Substitutions in a nanobody against a DUF4351 domain-containing protein

The target is a DUF4351 domain-containing protein from Cyanophyceae.

Target sequence: MKLSPLFSQRLEEATQSGKQEGRREILENLLVFRFGQLDDQLEVIIEQIMELPKEDLNRLILKLSSLSRDELLARFGGKN

Starting nanobody, numbered sequentially along the chain: QVQLQESGGGLVAAGGSLRLSCAASGNISSFNMLGWYRQAPGKERELVASIYSQGGIYYADSVKGRFTISRDNAKNTVYLAMASLKPEDTAVYYCAAAYRTLIGGPGLIVRSKYYWGQGTQVTVSS

Predicted starting complex, target first:
């Protein structure tokens, strides 16, 4: 599934601005859209994801629709 | 309006300990996130540790095992206990708090509002 054109434009704008707060908010919205709410496990995953280099963060966000909650937890949730 | 005031910074020798406190003017139980950021000269501000409304805790890799975040809701205070301090921990430390609102209905749009303290200097000498 692809993200809407408006959402893709918002992601690009946040990335071009360089503001970490904007990227975090987009990620929060995607996770709430995908999983309904942000529980503490997802909150910690957000912090792990925000440590990624900008290009890796952007690639992850674009692929988020194809990753399950368990895949995200496996990639990030055990690191801390 | 919420105000955050840090205290407990200072000069400490490498290997030493400090405990930072952050007193809030608002009810800290209303925030979904309470945390500590730091900024060293010439570097970007980075998240050091955070605690979430349901008890989840995050530590940056650089401080895990040495720093402990905690909160006391009755005293409206967030703490950062720092042990085994290194010269690389030298920075201004900022208390932060955030809450979320949902705009347009449940699960549609998340907006986060952040509040920041004025910062407290921590200097670790070798």
């Amino acid at each position: 599934m692809k993200l809407s054109p408006l959402f893709s434009q918002r992601l690009e704008e946040a990335t071009q601005s360089g503001k970490q707060e904007g990227r975090r908010e987009i990620l929060e919205n995607l996770l709430v859209f995908r999983f309904g709410q942000l529980d503490d496990q997802l909150e910690v995953i957000i912090e792990q994801i925000m440590e990624l280099p900008k290009e890796d963060l952007n690639r992850l966000i674009l692929k988020l629709s194809s990753l399950s909650r368990d895949e995200l937890l496996a990639r990030f949730g055990g690191k801390n | 309006q919420v105000q955050l005031q840090e205290s407990g910074g200072g000069l400490v020798a490498a290997g030493g300990s400090l405990r930072l406190s952050c007193a809030a003017s608002g009810n800290i139980s209303s925030f979904n996130m309470l945390g500590w950021y730091r900024q060293a000269p010439g570097k970007e501000r980075e998240l050091v540790a955070s605690i979430y409304s349901q008890g989840g805790i995050y530590y940056a890799d650089s401080v895990k095992g040495r720093f402990t975040i905690s909160r006391d809701n009755a005293k409206n205070t967030v703490y950062l206990a720092m042990a085994s301090l290194k010269p690389e921990d030298t920075a201004v430390y900022y208390c932060a708090a955030a809450y979320r609102t949902l705009i347009g209905g449940p699960g549609l749009i998340v907006r986060s509002k952040y509040y920041w303290g004025q910062g407290t200097q921590v200097t670790v000498s070798s």

All structures and outcomes here are computed predictions, untested by experiment.

Is Y52D+Y59I tolerated without loss of affinity? No, predicted affinity falls, and the starting design remains the incumbent. In the binder's CDR2, Tyr52 rests against target Glu43, while Tyr59 makes no steady contact. The variant cannot be placed reliably. Asp52 may repel Glu43, but this round does not separate the two substitutions.

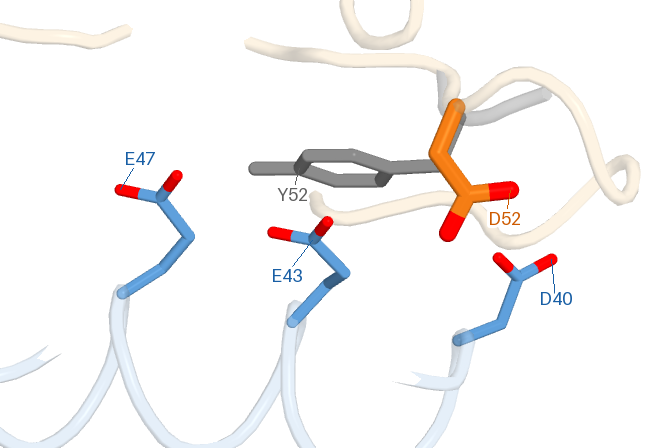
Y52D on the earlier pose, with the old side chain gray, the new one orange, and target Asp40, Glu43 and Glu47 blue. The close-ups each come from a single predicted structure, whose polar contacts are dashed; the text counts only contacts that most of the models share.

How would G55T change engagement with the target? It weakens modelled engagement. The backbone of CDR2 Gly55 hydrogen-bonds to target Asp40, and with threonine no dependable pose emerges. A branched side chain may crowd this close approach.

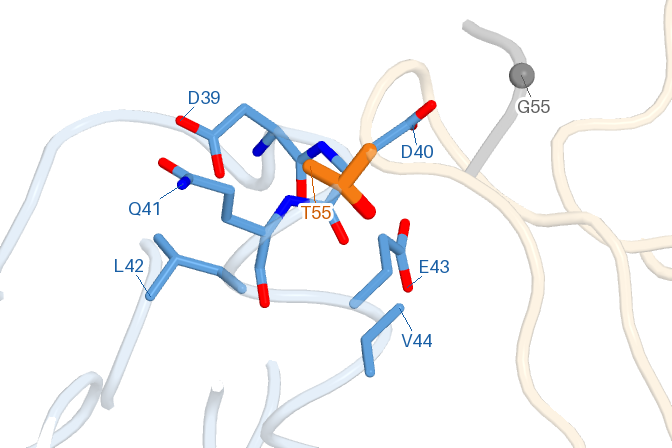
G55T on the earlier pose, beside target Asp39 through Val44.

Would G55Q hurt the binder's grip? Yes, binding is predicted to weaken, and the pose is again uncertain. Glutamine is more flexible than threonine, so the shared problem may be losing glycine's small size or backbone freedom beside target Asp40.

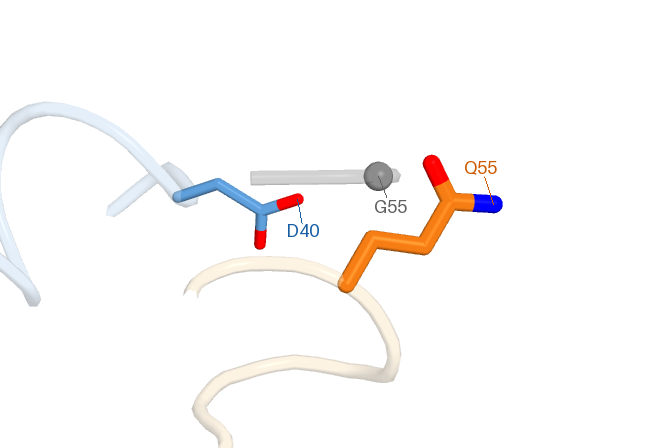
G55Q with target Asp40.

Does N32D make the binder stickier? No, it is predicted to be less sticky. Asn32 in CDR1 only grazes target Glu43. No reliable pose shows what aspartate does, but repulsion between the two acids is plausible.

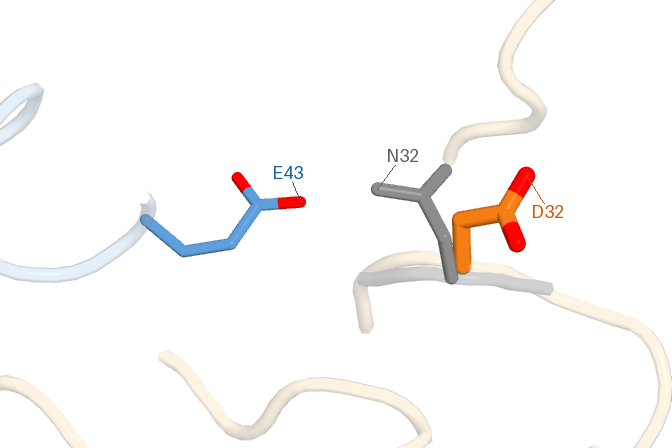
N32D on the earlier pose, near target Glu43.

Is Y52E likely to improve, impair or maintain binding? It is expected to impair it. The binder loses the ring that lies against target Glu43, and its placement becomes uncertain. Adding negative charge to this acidic patch probably compounds the loss.

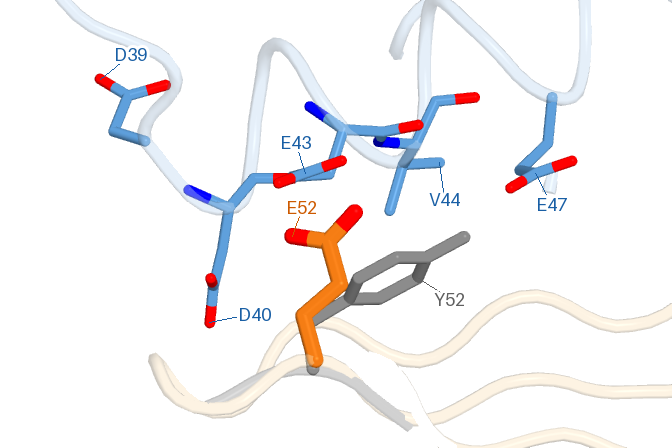
Y52E on the earlier pose, facing target Asp40, Glu43, Val44 and Glu47.

In which direction does I57G shift affinity? Downward, by prediction. CDR2 Ile57 merely brushes target Val44 and the variant has no trustworthy pose, so contacts explain little. A third consecutive glycine may leave the loop too loose.

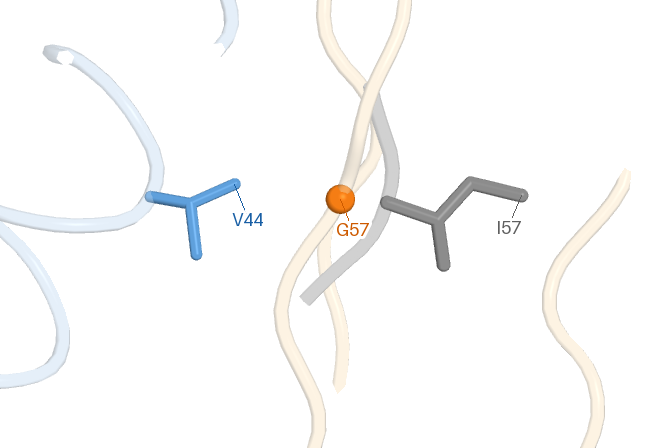
I57G on the earlier pose, near target Val44.

Is G56Y+R111V tolerated without loss of affinity? No, computed affinity drops. CDR2 Gly56 hydrogen-bonds through its backbone to target Asp40, and CDR3 Arg111 lightly touches target Glu25. The variant's pose is unresolved, and either added bulk or lost positive charge could be responsible.

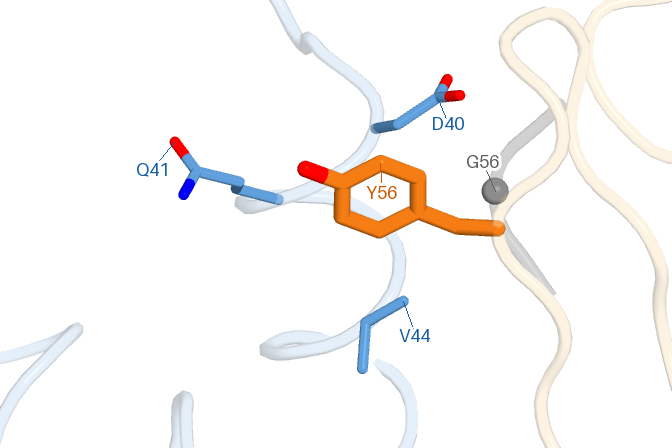
G56Y with target Asp40, Gln41 and Val44.

How would Y52T+R100K change engagement? It weakens predicted engagement, so the starting design is still the incumbent. Binder Tyr52 lies against target Glu43, and CDR3 Arg100 forms salt bridges with target Glu28 and Glu43. Threonine offers less packing surface, and lysine may span the acids less well. With no reliable pose and two substitutions, neither can be singled out.

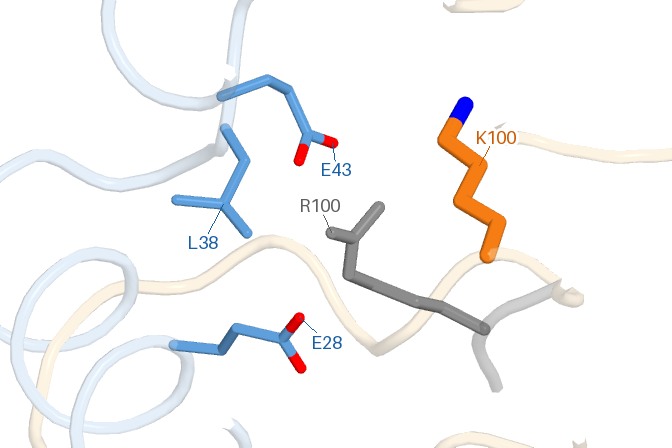
R100K on the earlier pose, among target Glu28, Leu38 and Glu43.

Would A98K hurt the binder's grip? No, predicted binding improves greatly, and this variant becomes the incumbent. Ala98 in CDR3 has no steady contact, whereas Lys98 forms a salt bridge with target Glu28. The pose also shifts: binder Tyr58 now packs against target Val44, and binder Glu44 and Tyr114 hydrogen-bond to target Gln20 and Glu21, respectively. Positive charge suits this acidic surface, though the gain may owe as much to the new seating.

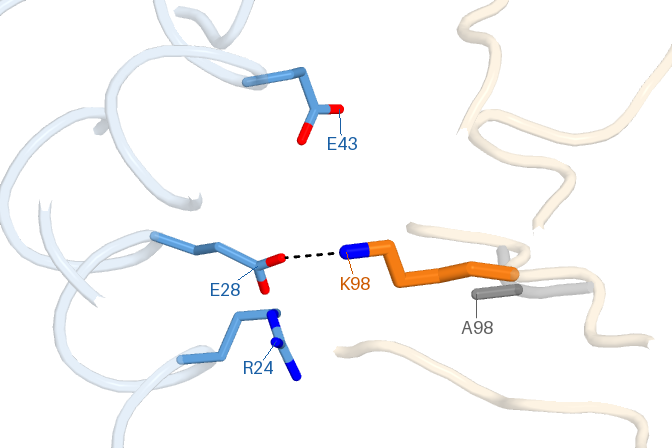
A98K with target Arg24, Glu28 and Glu43.

Does I57V make the binder stickier? No, it is modelled as about equally sticky, and Ile57 stays. Either side chain just skims target Val44 and Asn80, so trimming a methyl group probably matters little. Elsewhere, the bond to target Gln20 disappears and binder Lys98 approaches the similarly charged target Arg24, without evident cost.

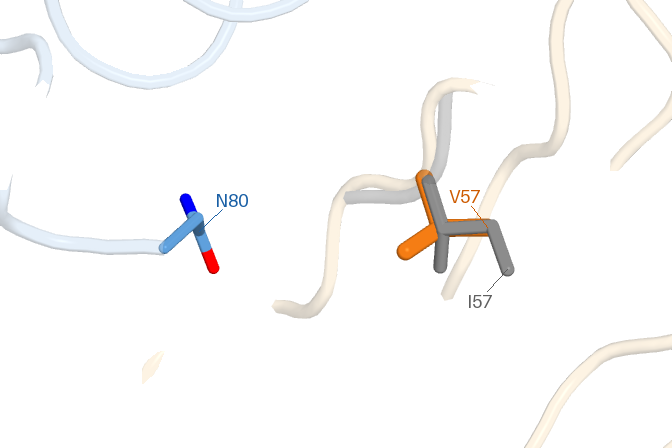
I57V with target Asn80.

Is K98S likely to improve, impair or maintain binding? It is expected to maintain it, and the incumbent keeps Lys98. Serine gives up the salt bridge to target Glu28, and binder Val110 loses some packing. Meanwhile, binder Asn32 and Tyr52 gain hydrogen bonds to target Glu43 and Glu47, which may compensate. The salt bridge thus appears dispensable and is unlikely to be the whole explanation for the gain from A98K.

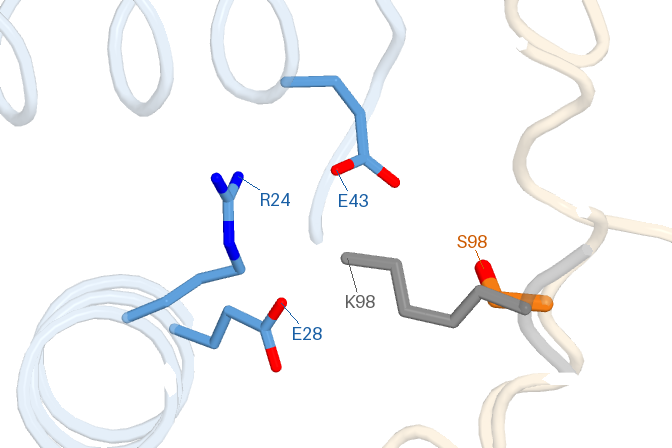
K98S with target Arg24, Glu28 and Glu43.

In which direction does L108R shift affinity? In neither: predicted affinity is about unchanged, and Leu108 stays. This CDR3 leucine grazes target Asn29, while arginine hydrogen-bonds to the backbone of target Gly36. The cost of fixing a long, flexible side chain in place may offset that bond.

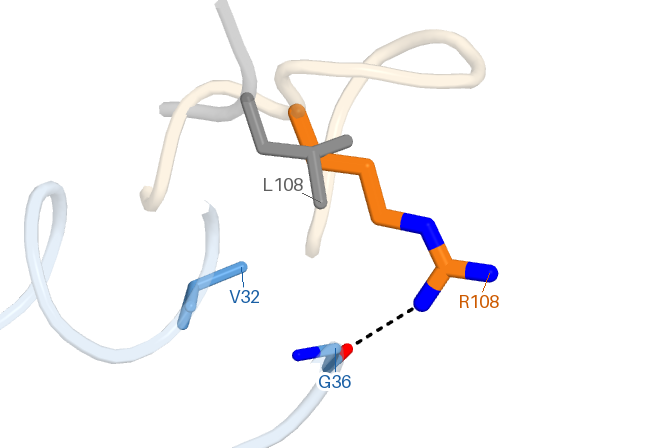
L108R with target Val32 and Gly36.

Is Y52F+K98R tolerated without loss of affinity? No, predicted affinity declines, and the incumbent stands. Binder Phe52 keeps tyrosine's packing against target Asp40, Glu43 and Val44. Arg98 bridges to target Glu43 as well as Glu28, but sits near the positive target Arg24, and binder Tyr58 loses its packing with target Val44. Repulsion, altered seating or the missing hydroxyl could each contribute.

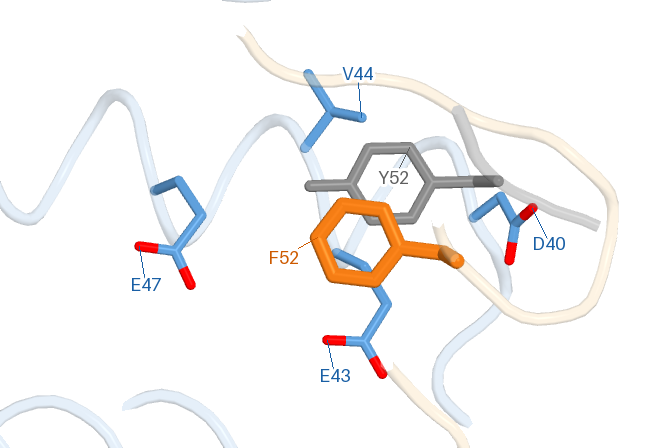
Y52F with target Asp40, Glu43, Val44 and Glu47.

How would Y58F change engagement? It strengthens modelled engagement and joins A98K in the incumbent. CDR2 Tyr58 lies against target Val44, Glu47 and Glu51, hydrogen-bonding to the last. Phenylalanine gives up that bond but extends the packing to target Gln48 and Asn80. That asparagine also gains a backbone hydrogen bond from binder Tyr59 and contact with binder Lys64. Removing the hydroxyl seems to let the ring settle more snugly.

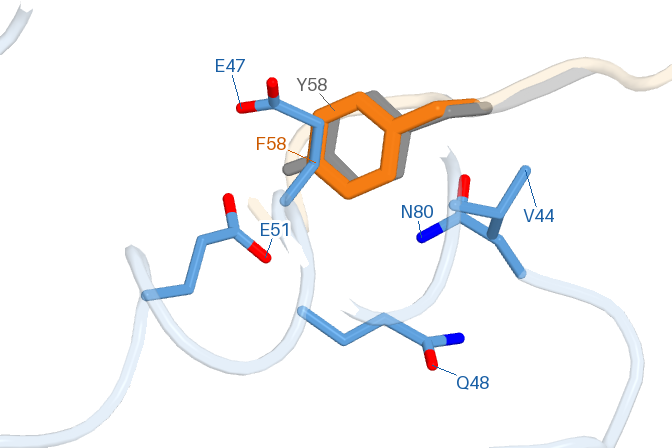
Y58F with target Val44, Glu47, Gln48, Glu51 and Asn80.

Would G56Y+R100N hurt the binder's grip? No, predicted binding holds steady, and neither substitution is kept. Tyr56 packs against target Asp40 and Gln41, while the backbone bonds from binder positions 55 and 56 to Asp40 vanish. Asn100 replaces arginine's salt bridges with a hydrogen bond to target Glu43. New packing, including binder Leu102 on target Val32 and binder Val110 on target Leu38, may balance these losses.

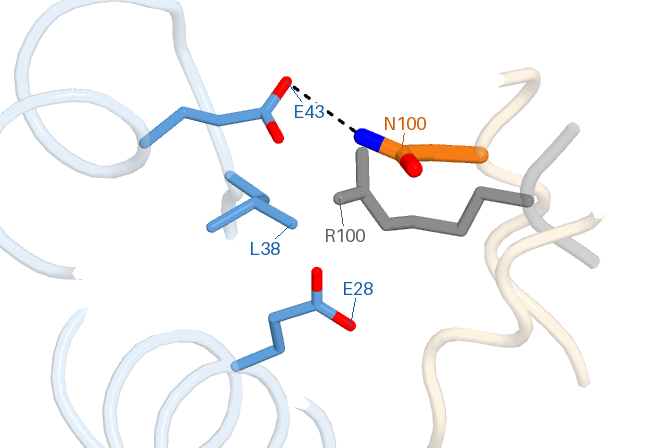
R100N with target Glu28, Leu38 and Glu43.

Does Y52S+Y59H make the binder stickier? No, it is predicted to be far less sticky and is dropped. Ser52 hydrogen-bonds to target Asp40 but loses the ring's packing against target Glu43 and Val44. Binder Gly55 also loses its bond to Asp40, and binder Tyr114 lets go of target Glu21. His59 keeps the backbone bond to target Asn80, so position 52 is the likelier cause, although this round does not isolate it.

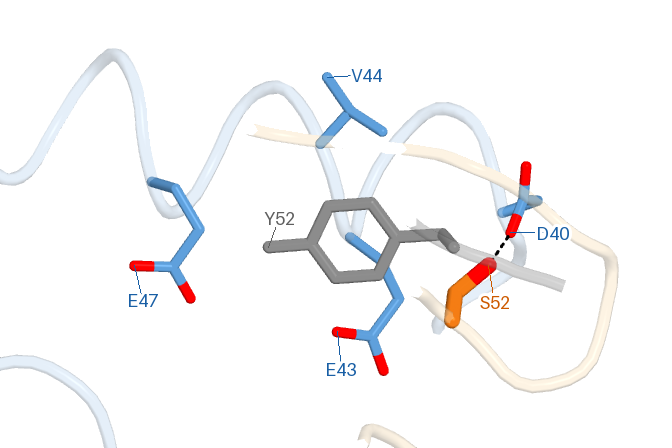
Y52S with target Asp40, Glu43, Val44 and Glu47.

Is I103G+P106G likely to improve, impair or maintain binding? It is expected to improve it, and both substitutions are carried forward. Neither original CDR3 residue touches the target steadily, nor does Gly103, but the Gly106 backbone hydrogen-bonds to target Arg10. Binder Leu108 now packs against target Asn29, while binder Ile109 gains a backbone bond to that residue and packing with target Val32. Added flexibility may let the loop lie along the target, though neither glycine can be credited alone.

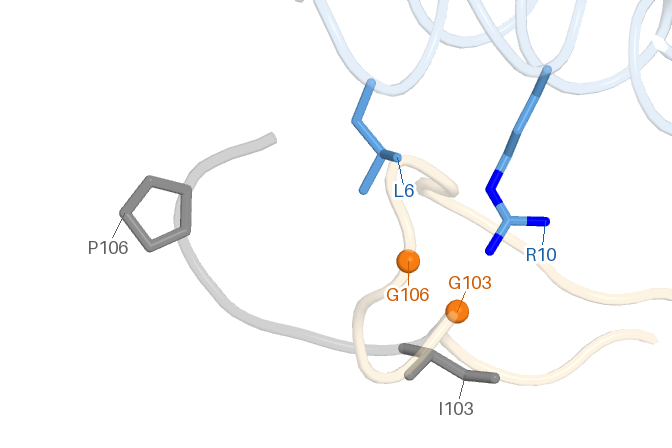
P106G and I103G near target Leu6 and Arg10, with the earlier binder laid onto the new pose.

The best design overall carries Y58F+A98K+I103G+P106G. It has a confidently modelled interface and is predicted to bind far better than the start.

Final sequence: QVQLQESGGGLVAAGGSLRLSCAASGNISSFNMLGWYRQAPGKERELVASIYSQGGIFYADSVKGRFTISRDNAKNTVYLAMASLKPEDTAVYYCAAKYRTLGGGGGLIVRSKYYWGQGTQVTVSS

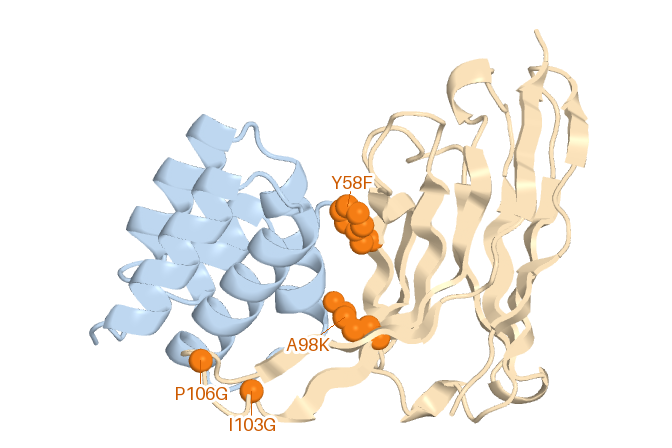
The final complex, with the target pale blue, the binder pale orange and the side chains that differ from the start as orange spheres.

The predictions favor a binder that covers this target's acidic helices with aromatic rings from CDR2. Tyr52 lies over target Asp40, Glu43 and Val44, and every variant replacing it fares worse, though most carry a second substitution. Position 58 prefers phenylalanine to tyrosine against target Val44, Glu47, Gln48 and Glu51. Between them, the binder does best with glycine at 55 and isoleucine or valine at 57.

In CDR3, the predictions favor Lys98 and Arg100 facing the target's Glu28 and Glu43 patch, although serine at 98, or asparagine at 100 together with Tyr56, serves about as well. They also favor paired glycines at 103 and 106, with binder Leu108 and Ile109 against target Asn29, Val32 and Phe33. They argue against acidic side chains at binder positions 32 and 52, small residues in place of the ring at 52, and added bulk at 55.